The target is a DUF7341 domain-containing protein from Microbacterium.

Target sequence: MTELLDAVDDLTLPKPVKVQTDDGYTWATEDALLVQLREAVSSSLNSGSGAGGSPSTRNVLDGDALQKAAIITSQIGDWCRMAGMTGDQITRDAVTDLRSWHAAFLSRDEPEEFYLGQLRAWAAQIRAMVNPPKVIEITAPCPICGQGSYTNDMGEDIRNPLVMTYRATDERFWRGARVLCRSCDNVWAGVDAMEELREELDEKDSA

Starting minibinder sequence: SAQDRRDLREQLRDFLAMAKMITPEDAIELVEDLMNYIRNNMPETPLTKEYYNRFSEHRQELKRRL

Predicted starting complex, target first:
């Protein structure tokens, strides 16, 4: 019943969630967050591939998920060693090691504040990675910089530098929705800004 | 409530502005997400039902444009 156990459980155990239906709600199971992260890494590596061994083209998100998984696993291993666990007890499976760590940590009667904060940060970061904001491209040139394309980090010219992002489940409504020009980094956020952007795009189309 | 009415009105304005800047297919996905949000996260009142139905009408109009 501790906050620390809840944070460990959030990362290591599947959990029931309510899913609204037309007739009310039903219960579904959300996988453990560390399992979801592992699946996101695997899915990204296999995306777009048929029955072949060839990996698809990597993207920035793939690298971020892989790096985060590696860092979390390494830090859990460090925690295990600090709690007195030996190398034989550390499996390098993040789910197993984090649960073993928690058992060892409880026996040491040490302050939990640092670990609780880190576990909660990992949960938030994993949720952001496995449920990224939806991205919708706007097919008009940016009204500020005039660009109809931008060059990504790979040196490729990509059409439609204007993108709208939102999270369907992040706020009461999509108040976090925003438009970004990926060429000049100008940002529009909020209802008034969205209306101004639309008017500017209509004005440019007419001109 | 008065706050809920203001919020729903702003969401409708925001959707209409955004829908004019994106493809009909993307606008349908956006309005479906908003409709699901209302159904899942807001109390079932005459106000929320009214706006759910207004978004549904826009969804149907967008589908006809496909």
């Amino acid at each position: 019943m501790t906050e620390l156990l809840d944070a460990v459980d959030d990362l290591t155990l599947p959990k029931p969630v309510k899913v609204q239906t037309d007739d009310g709600y039903t219960w579904a199971t959300e996988d453990a967050l560390l399992v979801q992260l592992r699946e996101a890494v695997s899915s990204s590596l296999n995306s777009g591939s048929g029955a072949g061994g060839s990996p698809s083209t990597r993207n920035v998100l793939d690298g971020d998920a892989l790096q985060k998984a590696a860092i979390i696993t390494s830090q859990i291993g460090d925690w295990c060693r600090m709690a007195g666990m030996t190398g034989d007890q550390i499996t390098r499976d993040a789910v197993t090691d984090l649960r073993s760590w928690h058992a060892a940590f409880l026996s040491r009667d040490e302050p939990e504040e640092f670990y609780l904060g880190q576990l909660r940060a990992w949960a938030a970061q994993i949720r952001a990675m496995v449920n990224p904001p939806k991205v919708i491209e706007i097919t008009a040139p940016c009204p500020i910089c005039g660009q109809g394309s931008y060059t990504n980090d790979m040196g490729e010219d990509i059409r439609n530098p204007l993108v709208m992002t939102y999270r369907a489940t992040d706020e009461r409504f999509w108040r976090g929705a925003r438009v970004l020009c990926r060429s000049c980094d100008n940002v529009w956020a909020g209802v008034d800004a969205m209306e101004e952007l639309r008017e500017e795009l209509d004005e440019k189309d007419s001109a | 409530s008065a706050q809920d009415r203001r919020d729903l009105r702003e969401q409708l304005r925001d959707f209409l502005a955004m829908a004019k800047m994106i493809t009909p297919e993307d606008a349908i996905e956006l309005v479906e997400d908003l409709m699901n949000y209302i159904r899942n996260n807001m109390p079932e009142t005459p106000l929320t039902k009214e706006y759910y139905n207004r978004f549904s009408e826009h969804r149907q109009e967008l589908k006809r444009r496909l």

All structures and changes in binding described here are computed by a model, not measured.

The first candidate carries N41R, in the binder's second helix, where the asparagine has no lasting contact with the target. The substitution is predicted to be tolerated, with no real gain, and the starting design remains the parent sequence. The arginine forms a hydrogen bond to the backbone of target T169, but the cost of ordering a long, flexible side chain may cancel the benefit.

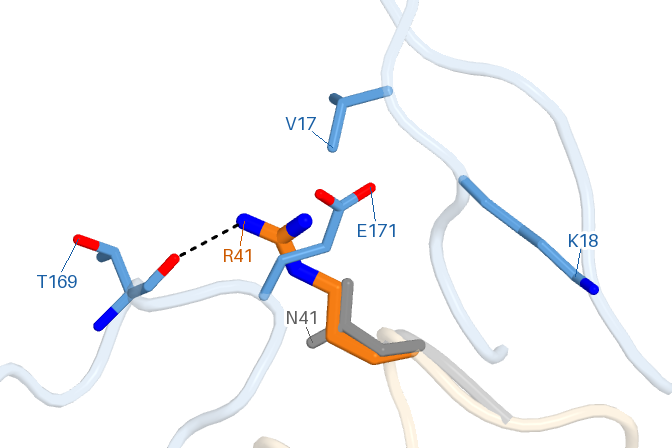
N41R near target V17, K18, T169 and E171, with the old binder laid onto the new pose, the old side chain gray, the new one orange and target residues blue. Each close-up shows one of several predicted models, with close polar atoms joined by dashes; the description keeps to bonds found in a majority of the models.

Binder I22, in the loop between the first two helices, rests against target I136. Replacing it in I22R is expected to reduce affinity, so the isoleucine stays. The arginine cannot be placed reliably, though a charged group is plausibly a poor partner for an aliphatic surface.

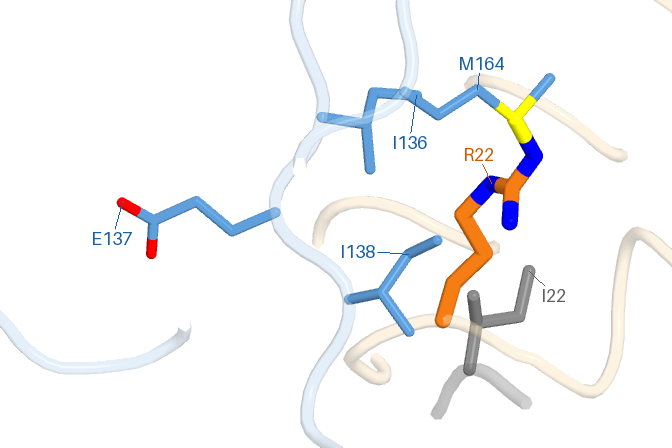
I22R beside target I136, E137, I138 and M164.

R13H alters a first-helix arginine that lies against target V191 and forms salt bridges with D192 and E195. Predicted affinity is essentially unchanged, and the substitution is not kept. The histidine gives up those partners for target R198. Elsewhere, binder F15 and L30 gain nonpolar contacts, while binder D7 loses its salt bridge to target R175 and binder E10 approaches the like-charged target E195. These gains and losses may roughly balance.

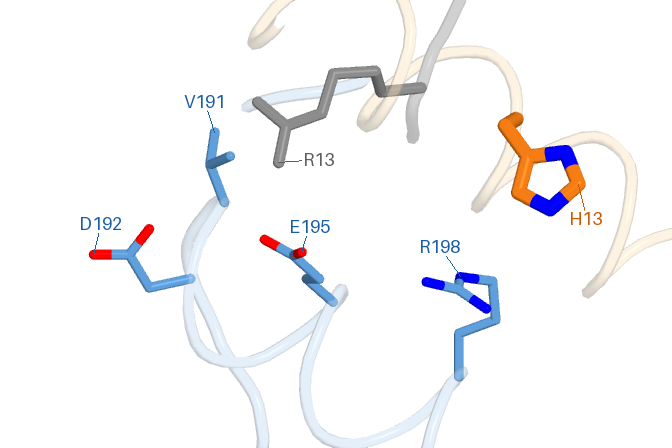
R13H with target V191, D192, E195 and R198.

I22Y puts an aromatic ring in place of the loop isoleucine that touches target I136. This candidate is predicted to be damaging and is set aside. Its modelled arrangement is too uncertain to interpret, but arginine and tyrosine are both larger and more polar than isoleucine, and either property could be unwelcome here.

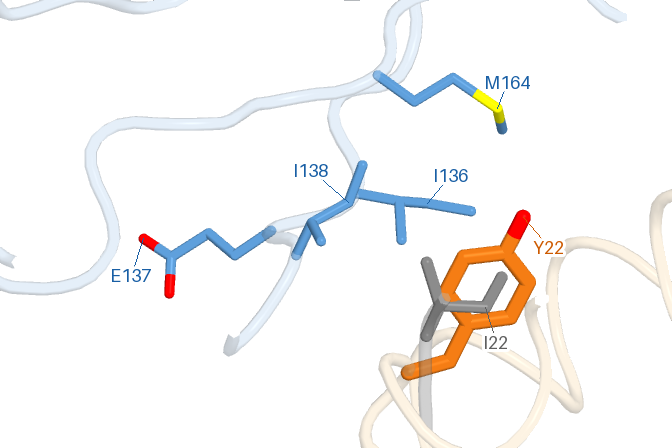
I22Y beside target I136, E137, I138 and M164.

In the second helix, binder Y37 lies against target E171 and F173 and hydrogen-bonds to the E171 backbone. Y37F, which removes its hydroxyl, is predicted to be tolerated without improving on the parent sequence, which stands. The phenylalanine still meets target E171 and F173 and also reaches W174, suggesting that the ring matters more than the hydrogen bond.

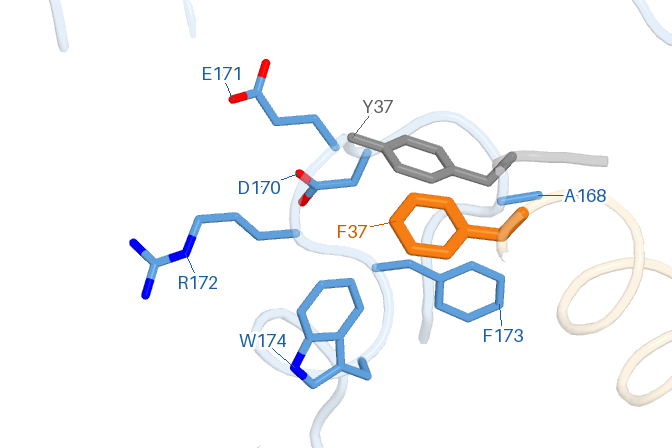
Y37F among target E171, R172, F173 and W174.

M42A shortens a methionine in the loop after the binder's second helix, a residue with no persistent target partner. The expected effect on affinity is neutral, and methionine is retained. Alanine makes no stable contact either, so the position probably contributes little to recognition.

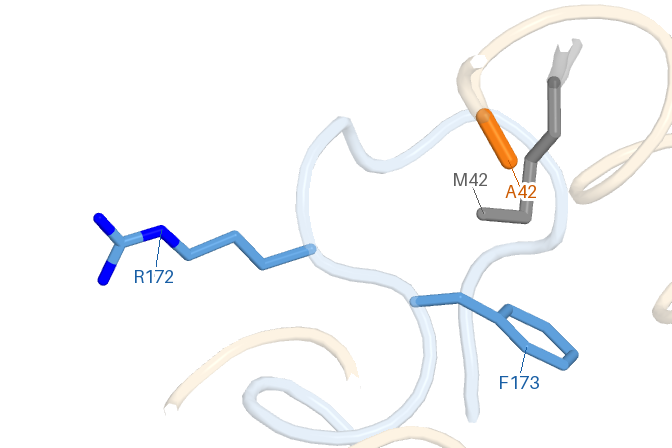
M42A near target R172 and F173.

Binder D33, in the second helix, forms a salt bridge with target K134, hydrogen-bonds to Y166 and fits against Y166 and A168. The candidate D33W is predicted to be severely damaging and is dropped. No dependable pose emerges for it, but a bulky, neutral indole cannot supply the salt bridge and may not fit the available space.

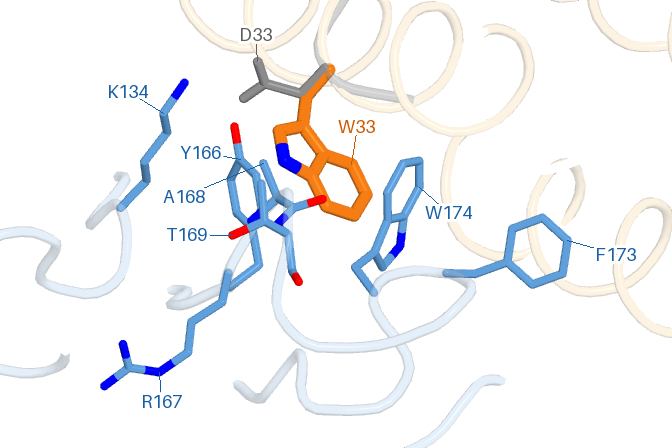
D33W laid onto the earlier design's pose, near target K134, Y166, A168 and F173.

D33H offers a smaller, polar ring in place of the same partner of target K134 and Y166. It too is expected to reduce affinity sharply, and the aspartate stays. The new geometry is again uncertain. Together, the two results suggest that this site needs a compact, negatively charged group, and that the ability to form hydrogen bonds is not enough.

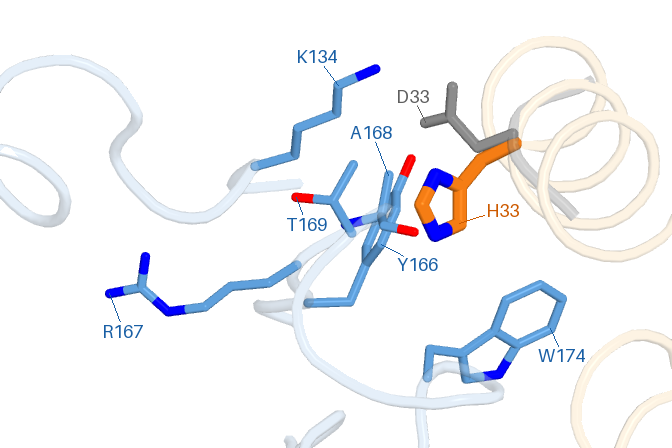
D33H laid onto the earlier design's pose, near target K134, Y166 and A168.

L8I changes the branching of a first-helix leucine that does not consistently touch the target. The exchange is predicted to be tolerated, leaving the parent sequence as it is. The binder shifts, and the isoleucine meets target W174. Added nonpolar contact may be offset by poorer electrostatics, since binder D7 parts from target R175 and binder E10 moves near target E195.

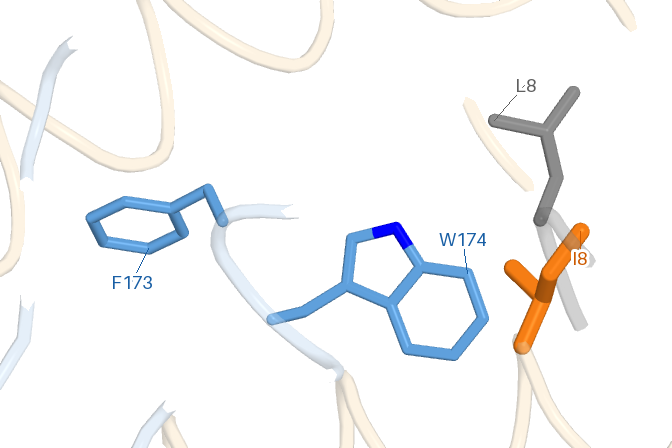
L8I with target F173 and W174.

Late in the second helix, binder N40 leans on target Q20, and N40D turns its amide into a carboxylate of similar size. This substitution is predicted to be advantageous and enters the parent sequence. The aspartate still touches target Q20, while binder E10 gains contact with target V191 and binder M21 with target M194. The local contacts do not explain the gain, although a subtle change in seating may contribute.

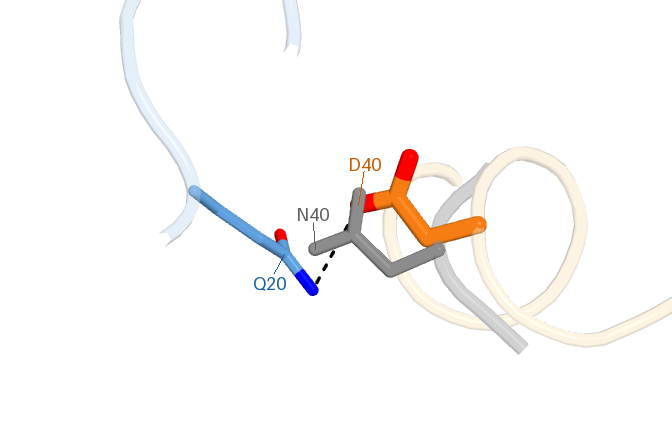
N40D beside target Q20.

In this new parent sequence, Q11 of the first helix only grazes target W174. Q11M is expected to enhance affinity greatly, and it is carried forward with N40D. The methionine settles against the tryptophan and the pose shifts. Binder D7 now touches target W174, binder E10 hydrogen-bonds to it, and binder Q3 meets target R172, while binder R13, A17 and M21 lose some packing. A flexible, nonpolar thioether probably covers the indole better than an amide, which is costly to remove from water.

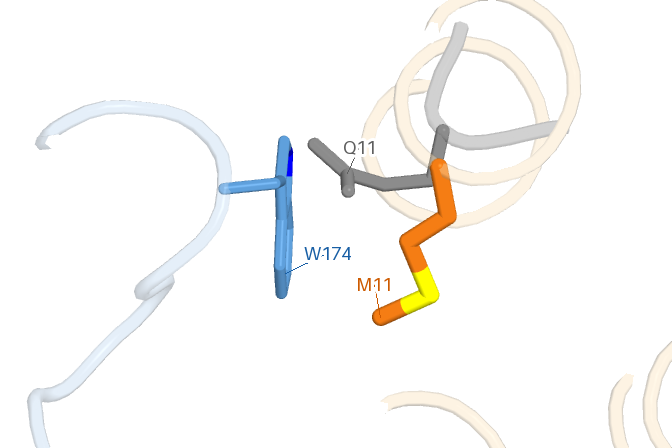
Q11M and target W174, with the old binder laid onto the new pose.

S56Q lengthens a serine in the binder's third helix, away from the target. Expected affinity hardly moves, and the parent sequence remains N40D/Q11M. The glutamine also finds no target partner, which probably accounts for the indifference.

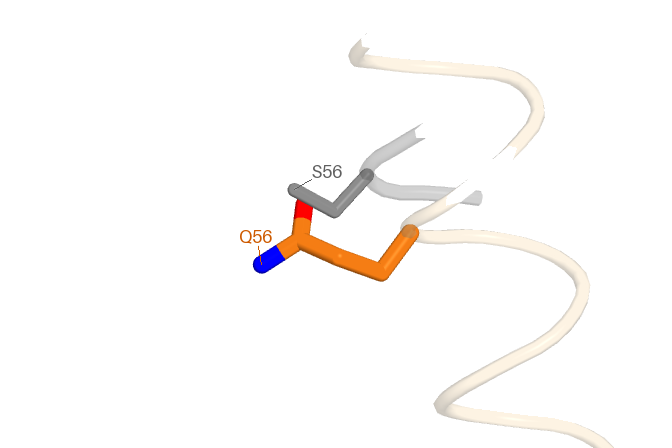
S56Q, with no target residue close enough to be drawn.

The binder's loop residue I22 now contacts both I136 and I138 of the target. I22N, which makes it polar without enlarging it, is predicted to be damaging and is not adopted. The asparagine merely brushes target I136, E137, I138 and M164, and binder M18 loses contact with target I138. Excess size therefore cannot explain every result at this position. The likelier common cause is the loss of a well-fitted aliphatic side chain.

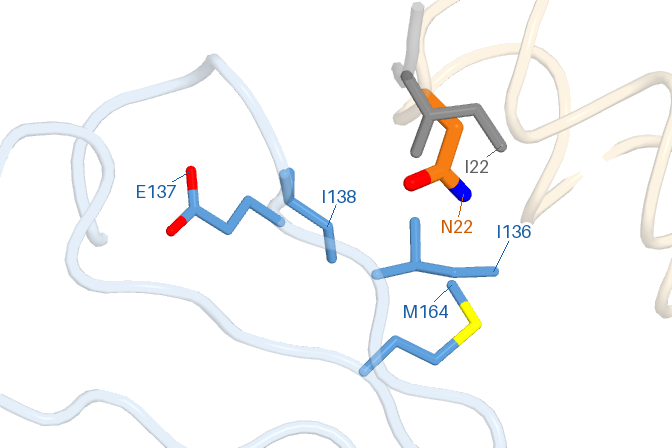
I22N beside target I136, E137, I138 and M164.

Y37L replaces the second-helix tyrosine, which in the current parent sequence lies along target E171, R172, F173 and W174 and hydrogen-bonds to the R172 backbone. A large reduction in affinity is expected, so tyrosine is kept. Leucine holds on to target F173 and W174 but loses E171 and R172, and binder Q3, E10 and R13 also lose interactions. Since phenylalanine is tolerated, albeit in an earlier parent sequence, the missing broad, flat ring is a likelier cause than the missing hydroxyl.

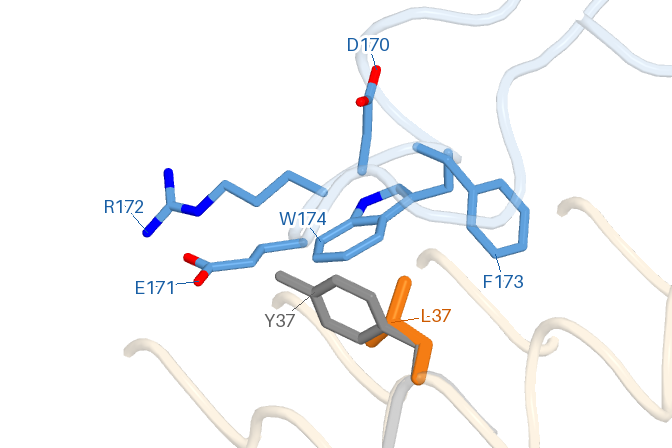
Y37L near target E171, R172, F173 and W174, with the old binder laid onto the new pose.

Binder D7, in the first helix, forms a salt bridge with target R172 and sits against W174. The substitution D7M is predicted to be strongly damaging and is discarded. The methionine finds no stable partner. Binder Q3 also leaves target R172, and the hydrogen bonds from binder E10 to target W174 and from binder R13 to the target V191 backbone disappear. The charge pair may help seat this helix, which would explain why methionine suits position 11 but not position 7, one turn away.

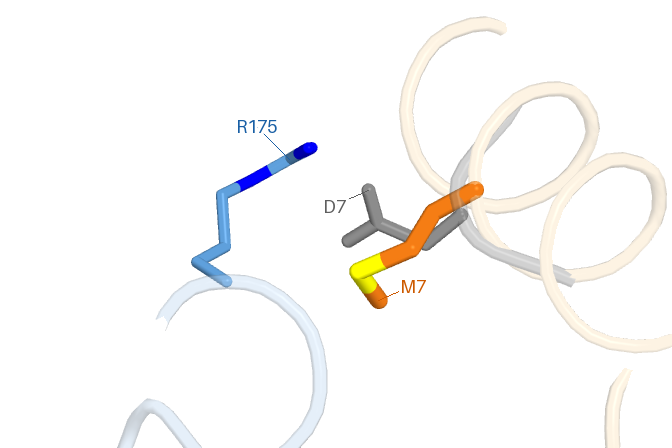
D7M near target R175, with the old binder laid onto the new pose.

The best design overall is N40D/Q11M. It is expected to have much higher affinity than the starting minibinder, and its interface is modelled with confidence.

Final sequence: SAQDRRDLREMLRDFLAMAKMITPEDAIELVEDLMNYIRDNMPETPLTKEYYNRFSEHRQELKRRL

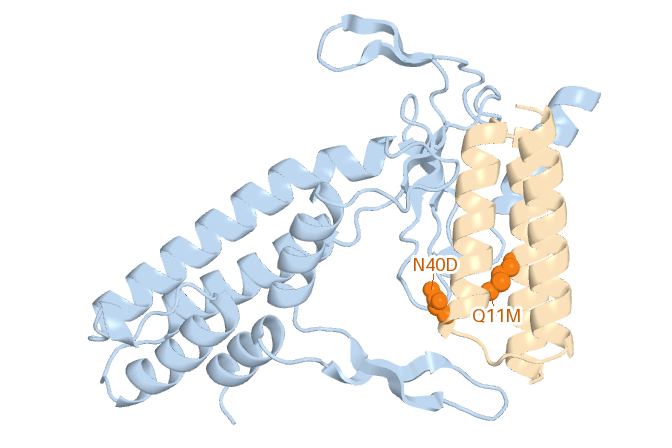
The whole final complex, with the target pale blue, the binder pale orange and the N40D/Q11M side chains as orange spheres.

The predictions favor a binder whose first two helices cover the target's nonpolar surfaces and pair with the charges around them. At target F173 and W174, they favor methionine at binder position 11 and an aromatic ring at position 37. At target I136 and I138, they favor an aliphatic residue such as isoleucine at binder position 22. Binder A17, M18 and M21 extend the modelled packing onto the target helix bearing M194 and R198, although no substitution tests them.

Among the charged positions, the predictions favor aspartate at binder 33, facing target K134 and Y166, and at binder 7, facing target R172. Aspartate is also preferred at binder 40, for unclear reasons, as it has no steady contact in the final interface. The substitutions tried at binder positions 8, 13, 41, 42 and 56 make little predicted difference. The changes to avoid are a polar or bulky replacement at 22, a ring in place of the carboxylate at 33, leucine in place of the ring at 37, and methionine in place of the charge at 7.